An arginine stood out among the mostly hydrophobic and small polar side chains on one face of the target, a type I secretion protein with two copies of the GGXGXDXXX repeat. The binder was an 83-residue miniprotein with an N-terminal loop region followed by three helices. All structures and outcomes here were computed, and none was confirmed by experiment.

Target: MAGNDKLVGSSGDDTLVGGTGDDELHGNGGNNTFLFSGSFGHDTLYDLQSNDRLVFIGSGASGDYRNSLSEVDDNLVLTLGDNSVTLVGVTAQTLSGDQLVLA

Starting binder: SSSFIADENGGIKFKADNLEELIEIASNIVAAMEKVDPEEGKEIAKEFEEAVKKAKSDDEAKEELKKLIHKFIKAFLKAIDAS

Backbone model:
């Protein structure tokens, strides 16, 4: 069942999928893909790097994600309906548009 | 010849170990690809269906779906980057 899990990538290129529940995701280097599908909960993402991709599928979100972003302390929070991802240590200025894929 | 057995699951970290959840993720990938490349979307849908139909157990179906999700999310990102 879903719970608060910690997913840690290898040093290689990983695809990390937390699923449901509130999860901690760590890329641990490499070119990683963080996949968020459907009702993925409230996740926290550490170690996001400029070559990583965040992919949101089946969320119903489209187009301009700017209204879904908010800065909280030193973190960037993306909110999609009842779901969210906190990007630790990321600002809106350092997040490249290429990194966010809303499908 | 020498061959390396790559740990493909080493490139994928899934908390979800529920067949229904993996099928839902697969369905969402198909829908996403169909918006960008309808023919490729249809092809990956068939591959997901075949993997589930050929599986001898739920555990086998889960493992095959995880491999295909990893493969096809990369294909999807490549299609997005090319468009």
């Amino acid at each position: 069942m879903a719970g608060n899990d910690k997913l840690v990538g290898s040093s290689g290129d990983d695809t990390l999928v937390g699923g449901t529940g509130d999860d901690e995701l760590h890329g641990n280097g490499g070119n990683n893909t963080f996949l968020f599908s459907g009702s993925f909960g409230h996740d926290t993402l550490y170690d996001l790097q400029s070559n990583d991709r965040l992919v949101f599928i089946g969320s119903g979100a489209s187009g301009d994600y700017r209204n879904s972003l908010s800065e909280v302390d030193d973190n960037l929070v993306l909110t999609l309906g009842d779901n969210s991802v906190t990007l630790v240590g990321v600002t809106a200025q350092t997040l490249s548009g290429d990194q966010l894929v809303l499908a | 010849s020498s061959s390396f057995i790559a740990d493909e699951n080493g490139g994928i970290k899934f908390k979800a170990d529920n067949l229904e959840e993996l099928i839902e993720i697969a369905s969402n990938i198909v829908a996403a690809m169909e918006k960008v490349d309808p023919e490729e979307g249809k092809e990956i849908a068939k591959e997901f269906e075949e993997a589930v139909k050929k599986a001898k157990s739920d555990d086998e179906a889960k493992e095959e779906l995880k491999k295909l999700i990893h493969k096809f999310i990369k294909a999807f990102l490549k299609a997005i980057d090319a468009s």

In the starting model, the binder's loop ran along target Thr15 to Val17. Its first helix met target Ser37 and Ile57, and its third lay across target Leu35, Arg53, Val55 and Val101. Each mutant was made from the running best and compared with it.

D81N altered a third-helix aspartate that formed a salt bridge with target Arg53. The mutant ranked worse. Asn81 held no lasting contact, although binder Ile80 reached target Val101. Asparagine is nearly the same shape as aspartate, so the missing negative charge was the likely cause.

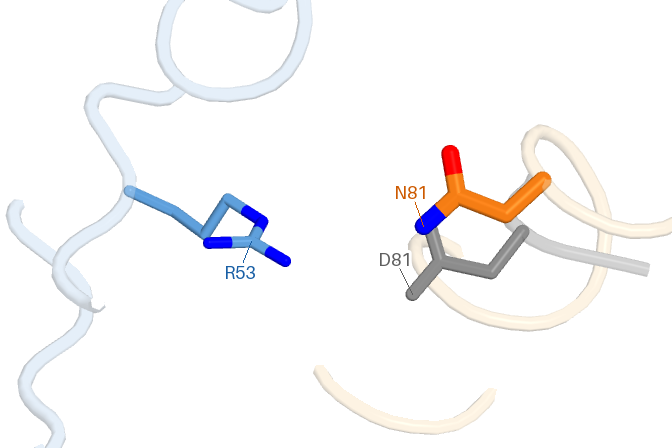
D81N beside target Arg53, with the old side chain gray, the new one orange and target residues blue. These views use one predicted model apiece and draw its polar contacts as dashes; a bond that most other predictions lack is treated as absent in the text.

E21N+H70S replaced two hydrogen-bonding residues: Glu21 bonded to the backbone of target Thr20, and His70 to target Thr15. The ranking hardly moved, and the starting design was kept. Asn21 lost its contact while Ser70 preserved the bond, suggesting that a small hydroxyl could stand in for the histidine ring.

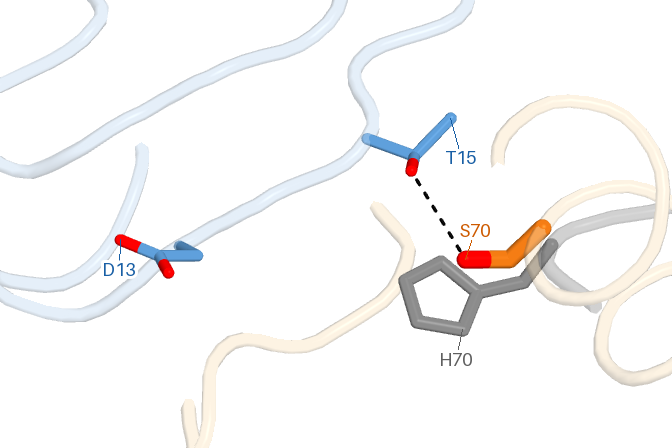
H70S with target Asp13 and Thr15.

G11K put lysine in place of a loop glycine whose backbone paired with that of target Thr15. Predicted affinity rose, making this the running best. Lys11 had no steady partner, but the pose shifted: binder Lys13 left target Thr15, and binder Ser1, Ser2 and Ser3 met target Thr20, Gly19 and Leu7, respectively. Lysine allows fewer backbone conformations than glycine, so the gain may have come from reshaping the loop.

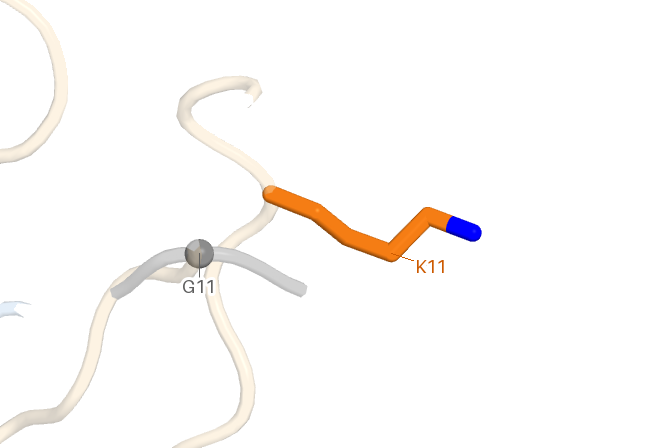
G11K, with the old binder overlaid on the new pose and no target residue near enough to show.

D7K+A45K changed loop Asp7, which grazed target Asp13 and Asp14, and Ala45, which had no regular contact from the second helix. The pair ranked lower. Neither lysine engaged the target, and the three N-terminal serines lost their contacts as the pose moved. A positive charge near aspartates looks attractive, but no salt bridge formed.

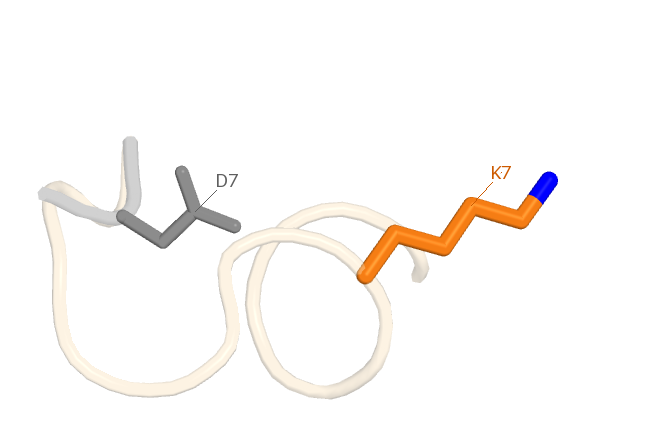
D7K, with the old binder overlaid on the new pose and no target residue in range.

In A6S+D7E+E8V+I73V, Ala6 and Glu8 had made backbone hydrogen bonds to target Thr15 and Asp13, respectively, with Glu8 close to that aspartate's like charge. Asp7 had brushed the target, and Ile73 had rested on target Leu35. The modelled interaction got weaker. Val73 still touched Leu35, but the three loop positions and the N-terminus disengaged, and binder Lys13 paired with target Thr15 and Val17. The loop's rearrangement may have outweighed any relief of charge repulsion.

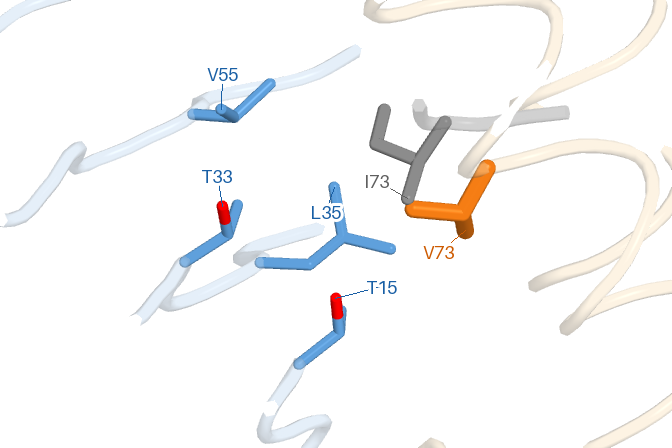
I73V among target Thr15, Thr33, Leu35 and Val55.

S1T+E21K+F76V+D81E involved four contacting residues. Ser1 bonded to target Asp5 and touched Thr20, Glu21 bonded to that same threonine, Phe76 covered target Val101 and Ala103, and Asp81 paired with target Arg53. This was a far poorer predicted binder. It could not be placed reliably on the target, leaving no contacts to interpret. Shrinking the phenylalanine and reversing a charge were both plausible costs, but neither was isolated.

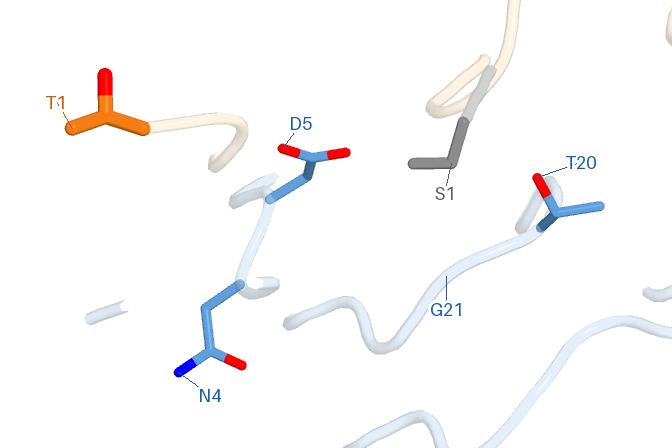
S1T, overlaid on the earlier pose, near target Asn4, Asp5, Thr20 and Gly21.

I44L exchanged isomers at a second-helix position with no steady target contact. Predicted affinity fell. Leu44 also stayed off the target, yet the pose shifted, the N-terminal contacts vanished, and binder Lys11 paired with the backbone of target Thr15. Altered packing within the binder might have been responsible; the contacts did not show how.

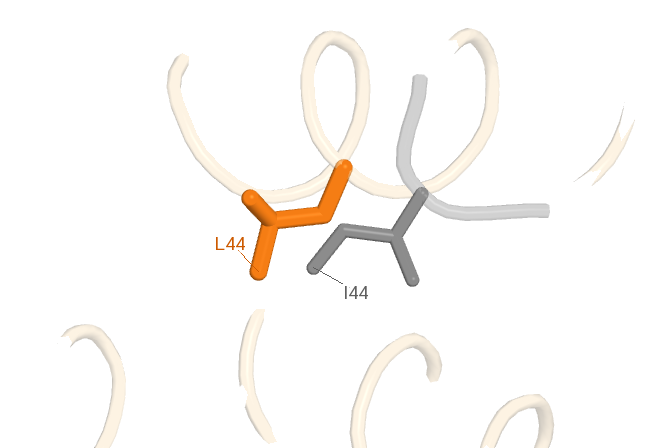
I44L, with no target residue close enough to draw.

I5E introduced an acid where the loop's Ile5 lay against target Val8, Asp14 and Leu16. It ranked worse. Glu5 made no stable contact, the N-terminus let go, and binder Lys13 moved onto target Val8, Thr15 and Leu16. A carboxylate was probably ill suited to a spot flanked by hydrophobic side chains and another acid.

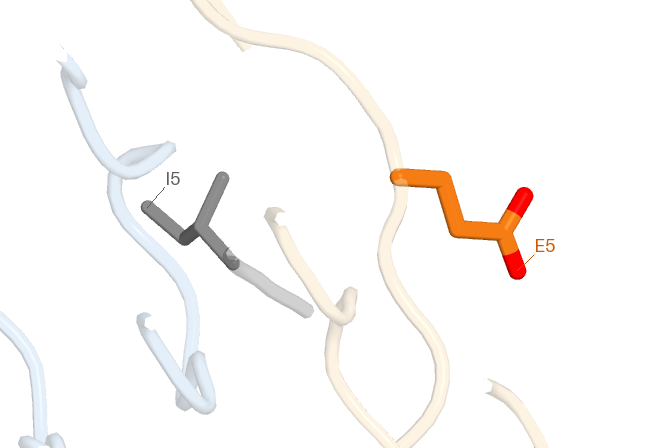
I5E, with the old binder superimposed on the new pose and no target residue nearby.

A6Q+H70R+I73Y+F76Y enlarged four residues. Ala6 and His70 had bonded to target Thr15, Ile73 had touched target Leu35, and Phe76 had covered target Val101 and Ala103. The mutant ranked far lower, and no trustworthy arrangement of the complex emerged. Extra bulk and polar groups may have crowded the hydrophobic patch, though no single replacement could be blamed.

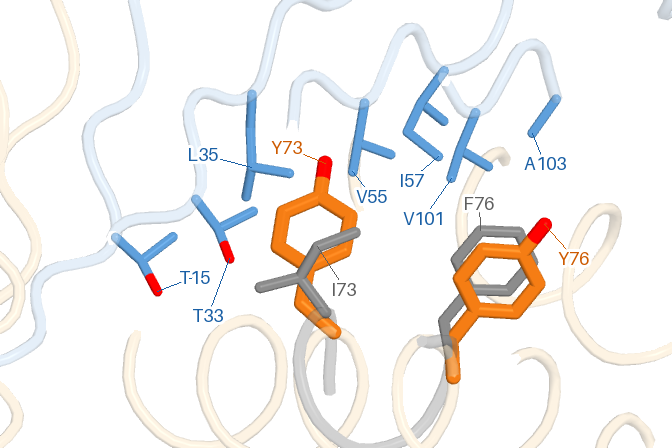
I73Y and F76Y facing target Thr15, Thr33, Leu35, Val55, Ile57, Val101 and Ala103.

F14V+L22I+S27K+I29L combined a loop replacement with three in the first helix. Phe14 had contacted target Leu7 and Ile29 target Ile57, while Leu22 and Ser27 had no steady partners. The modelled interaction got stronger, and all four were carried forward. The contacts did not explain why: Leu29 only skimmed Ile57, and the other three made no lasting contact. Binder Glu8 no longer sat by target Asp13, perhaps easing repulsion. Binder Ser1 and Ser2 also lost their contacts with target Thr20 and Gly19, so these were apparently dispensable.

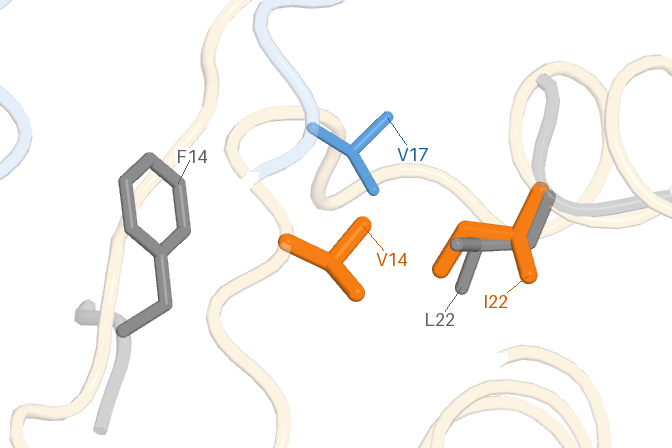
F14V and L22I, with the old binder overlaid on the new pose and target Val17 shown.

G10F placed an aromatic ring at a loop glycine that lightly touched target Ser10 and Asp14. The result was a poorer predicted binder. Phe10 settled against Ser10, the pose shifted, and binder Lys11 paired with target Thr15. A small polar serine offers a ring little hydrophobic surface, probably too little to repay disturbing the loop.

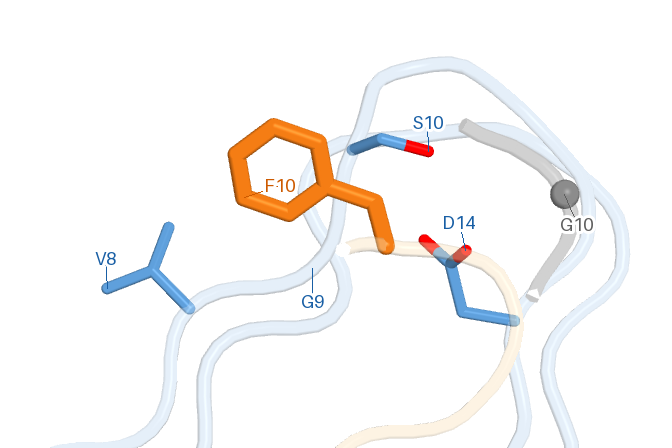
G10F by target Val8, Gly9, Ser10 and Asp14, with the old binder overlaid on the new pose.

K13R+D81Q changed Lys13, by then in marginal contact with target Val8, Gly9 and Ser10, and Asp81, the partner of target Arg53. Predicted affinity fell sharply. Arg13 made backbone bonds to target Thr15 and Val17 and touched Leu16, but Gln81 scarcely reached Arg53. Losing the salt bridge likely contributed, as with D81N, and the extra loop bonds did not rescue the mutant.

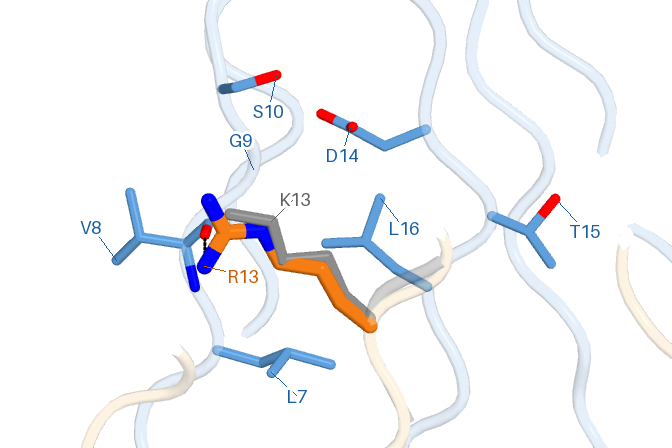
K13R beside target Leu7 to Ser10 and Asp14 to Leu16.

I69K put a charge in the third helix, where Ile69 just reached target Leu35. The mutant ranked far worse. Lys69 found no partner and the pose shifted. Binder Ile25 left target Ser37, binder His70 lost its bond to target Thr15, and binder Ile73 slid from target Val55 to Leu35. Despite its slight contact, the isoleucine may have supported the packing that positioned both helices.

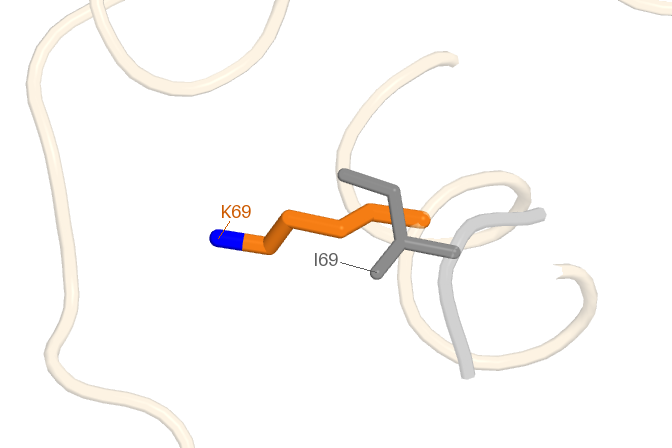
I69K, with the old binder laid over the new pose and no target residue in range.

G10Y+K15S+N28V+D81Q replaced the lightly touching Gly10 and three polar residues. Lys15 had salt bridges to target Asp5 and Asp23, Asn28 bonded to target Ser37 while touching Ile57 and Gly58, and Asp81 held target Arg53. The modelled interaction became much weaker. Tyr10 and Gln81 made only glancing contact, Ser15 bonded to the backbone of target Val17 and Gly18, and Val28 kept only Ile57. Binder Phe76 also lost target Val55 and Ala103. The combined loss of charge pairs and the Ser37 bond was a likely cause.

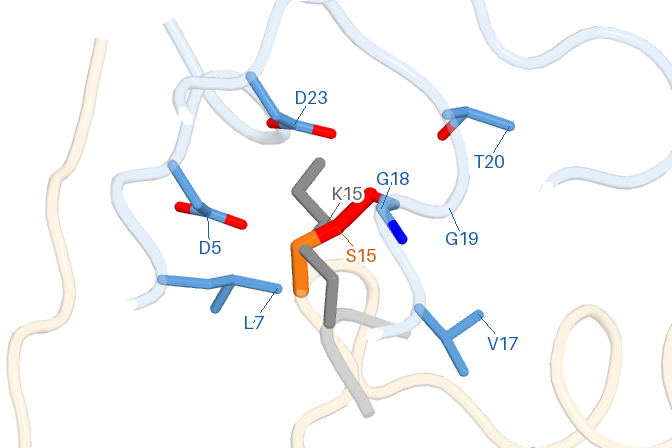
K15S near target Asp5, Leu7, Val17 to Thr20 and Asp23.

In I5V+N9E+K11E+H70Y, Ile5 had rested on target Leu7, Asn9 had grazed target Ser10 and Asp14, Lys11 had lacked a partner, and His70 had bonded to target Thr15. The combination ranked lower. Val5 and Glu9 made no steady contact, Glu11 formed a backbone bond with Asp14, and Tyr70 merely brushed Thr15. Added acids beside an acidic target loop may have hurt, as may the lost Thr15 bond, which serine had earlier preserved.

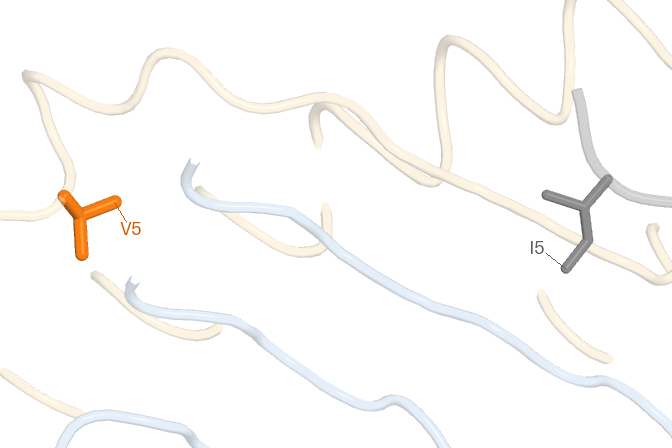
I5V, with the old binder overlaid on the new pose and no target residue close enough to show.

D7I made a loop residue hydrophobic where Asp7 had faintly touched target Ser10. Predicted affinity dropped steeply. Ile7 stayed off the target, and the pose shifted with the same helix contact losses as in I69K. Lysine and glutamate here had also appeared in lower-ranked mutants, so aspartate's short polar side chain may have helped shape the loop.

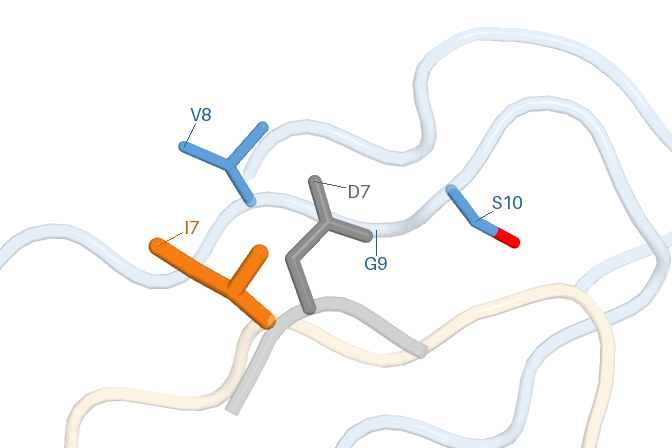
D7I near target Val8, Gly9 and Ser10.

V14P+I73L changed loop Val14, which had no regular contact, and Ile73, which lay on target Val55. This mutant ranked higher and became the running best. Pro14 stayed clear of the target, whereas Leu73 spanned target Thr33, Leu35 and Val55. Leucine branches farther from the backbone and may have filled this patch better, while proline may have stiffened the loop. Their contributions were not separated.

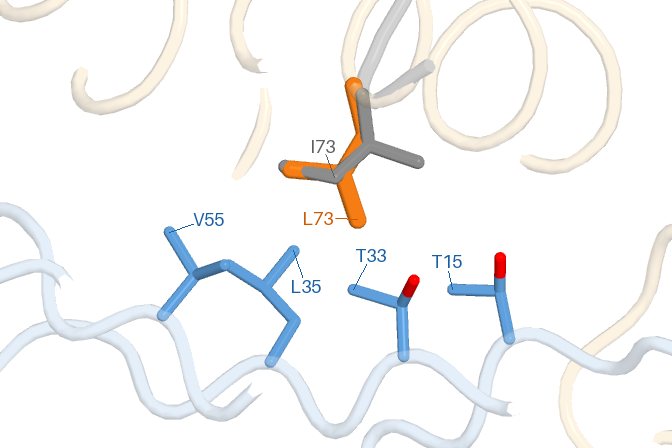
I73L among target Thr15, Thr33, Leu35 and Val55.

M33L+G41A altered residues in the first and second helices, neither in steady contact with the target. The mutant ranked worse. Both new side chains remained off the interface, and binder Lys15 gained a contact with target Leu7, which did not account for the decline.

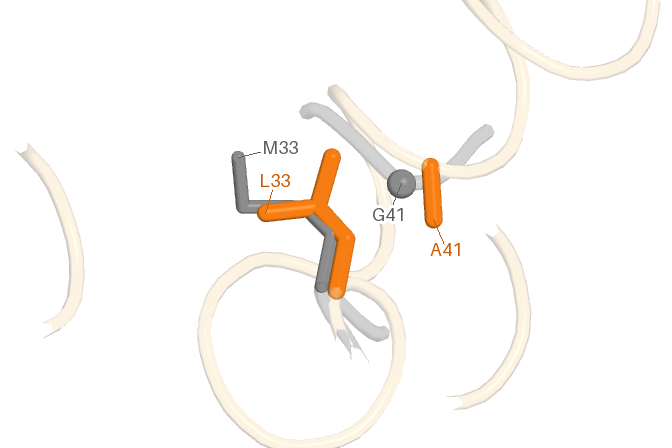
M33L and G41A, with no target residue near enough to draw.

The best design overall was therefore the V14P+I73L mutant, carrying G11K+F14P+L22I+S27K+I29L+I73L relative to the start. It ranked far better than the starting binder, and its interface was predicted with confidence.

Best design: SSSFIADENGKIKPKADNLEEIIEIAKNLVAAMEKVDPEEGKEIAKEFEEAVKKAKSDDEAKEELKKLIHKFLKAFLKAIDAS

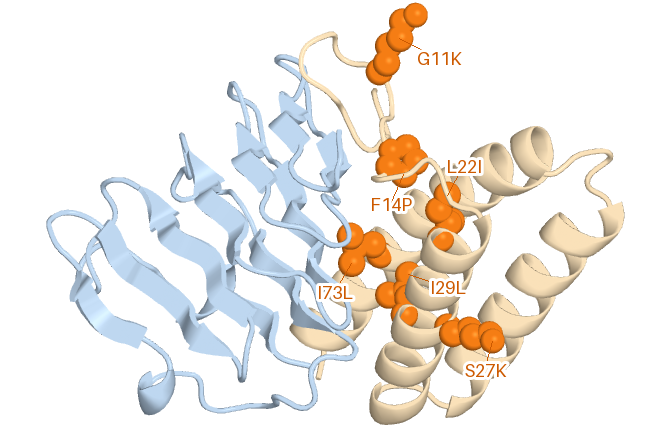
The final complex, with the target pale blue, the binder pale orange and side chains that differ from the start as orange spheres.

The predictions favored a binder that covered the target's hydrophobic strands with two helices. On the third helix, Leu73, Phe76 and Leu77 supplied nonpolar side chains for target Thr33, Leu35, Val55, Val101 and Ala103. Beside them, Asp81 gave target Arg53 a negative partner, and position 70 offered target Thr15 a hydrogen bond through histidine or serine. On the first helix, Ile25 and Ala32 lay against target Ser37 and Ile57, while polar Asn28 and Glu21 bonded to target Ser37 and Thr20. In the loop, hydrophobic Ile5 met target Leu7.

The clearest things to avoid, according to single replacements, were neutralizing Asp81, putting a charge at binder positions 5 or 69, and placing large hydrophobic residues at 7 or 10. Extra backbone bonds between the loop and target Thr15 repeatedly accompanied lower rankings. The predictions favored keeping the helices seated, and even residues away from the interface could disturb that fit.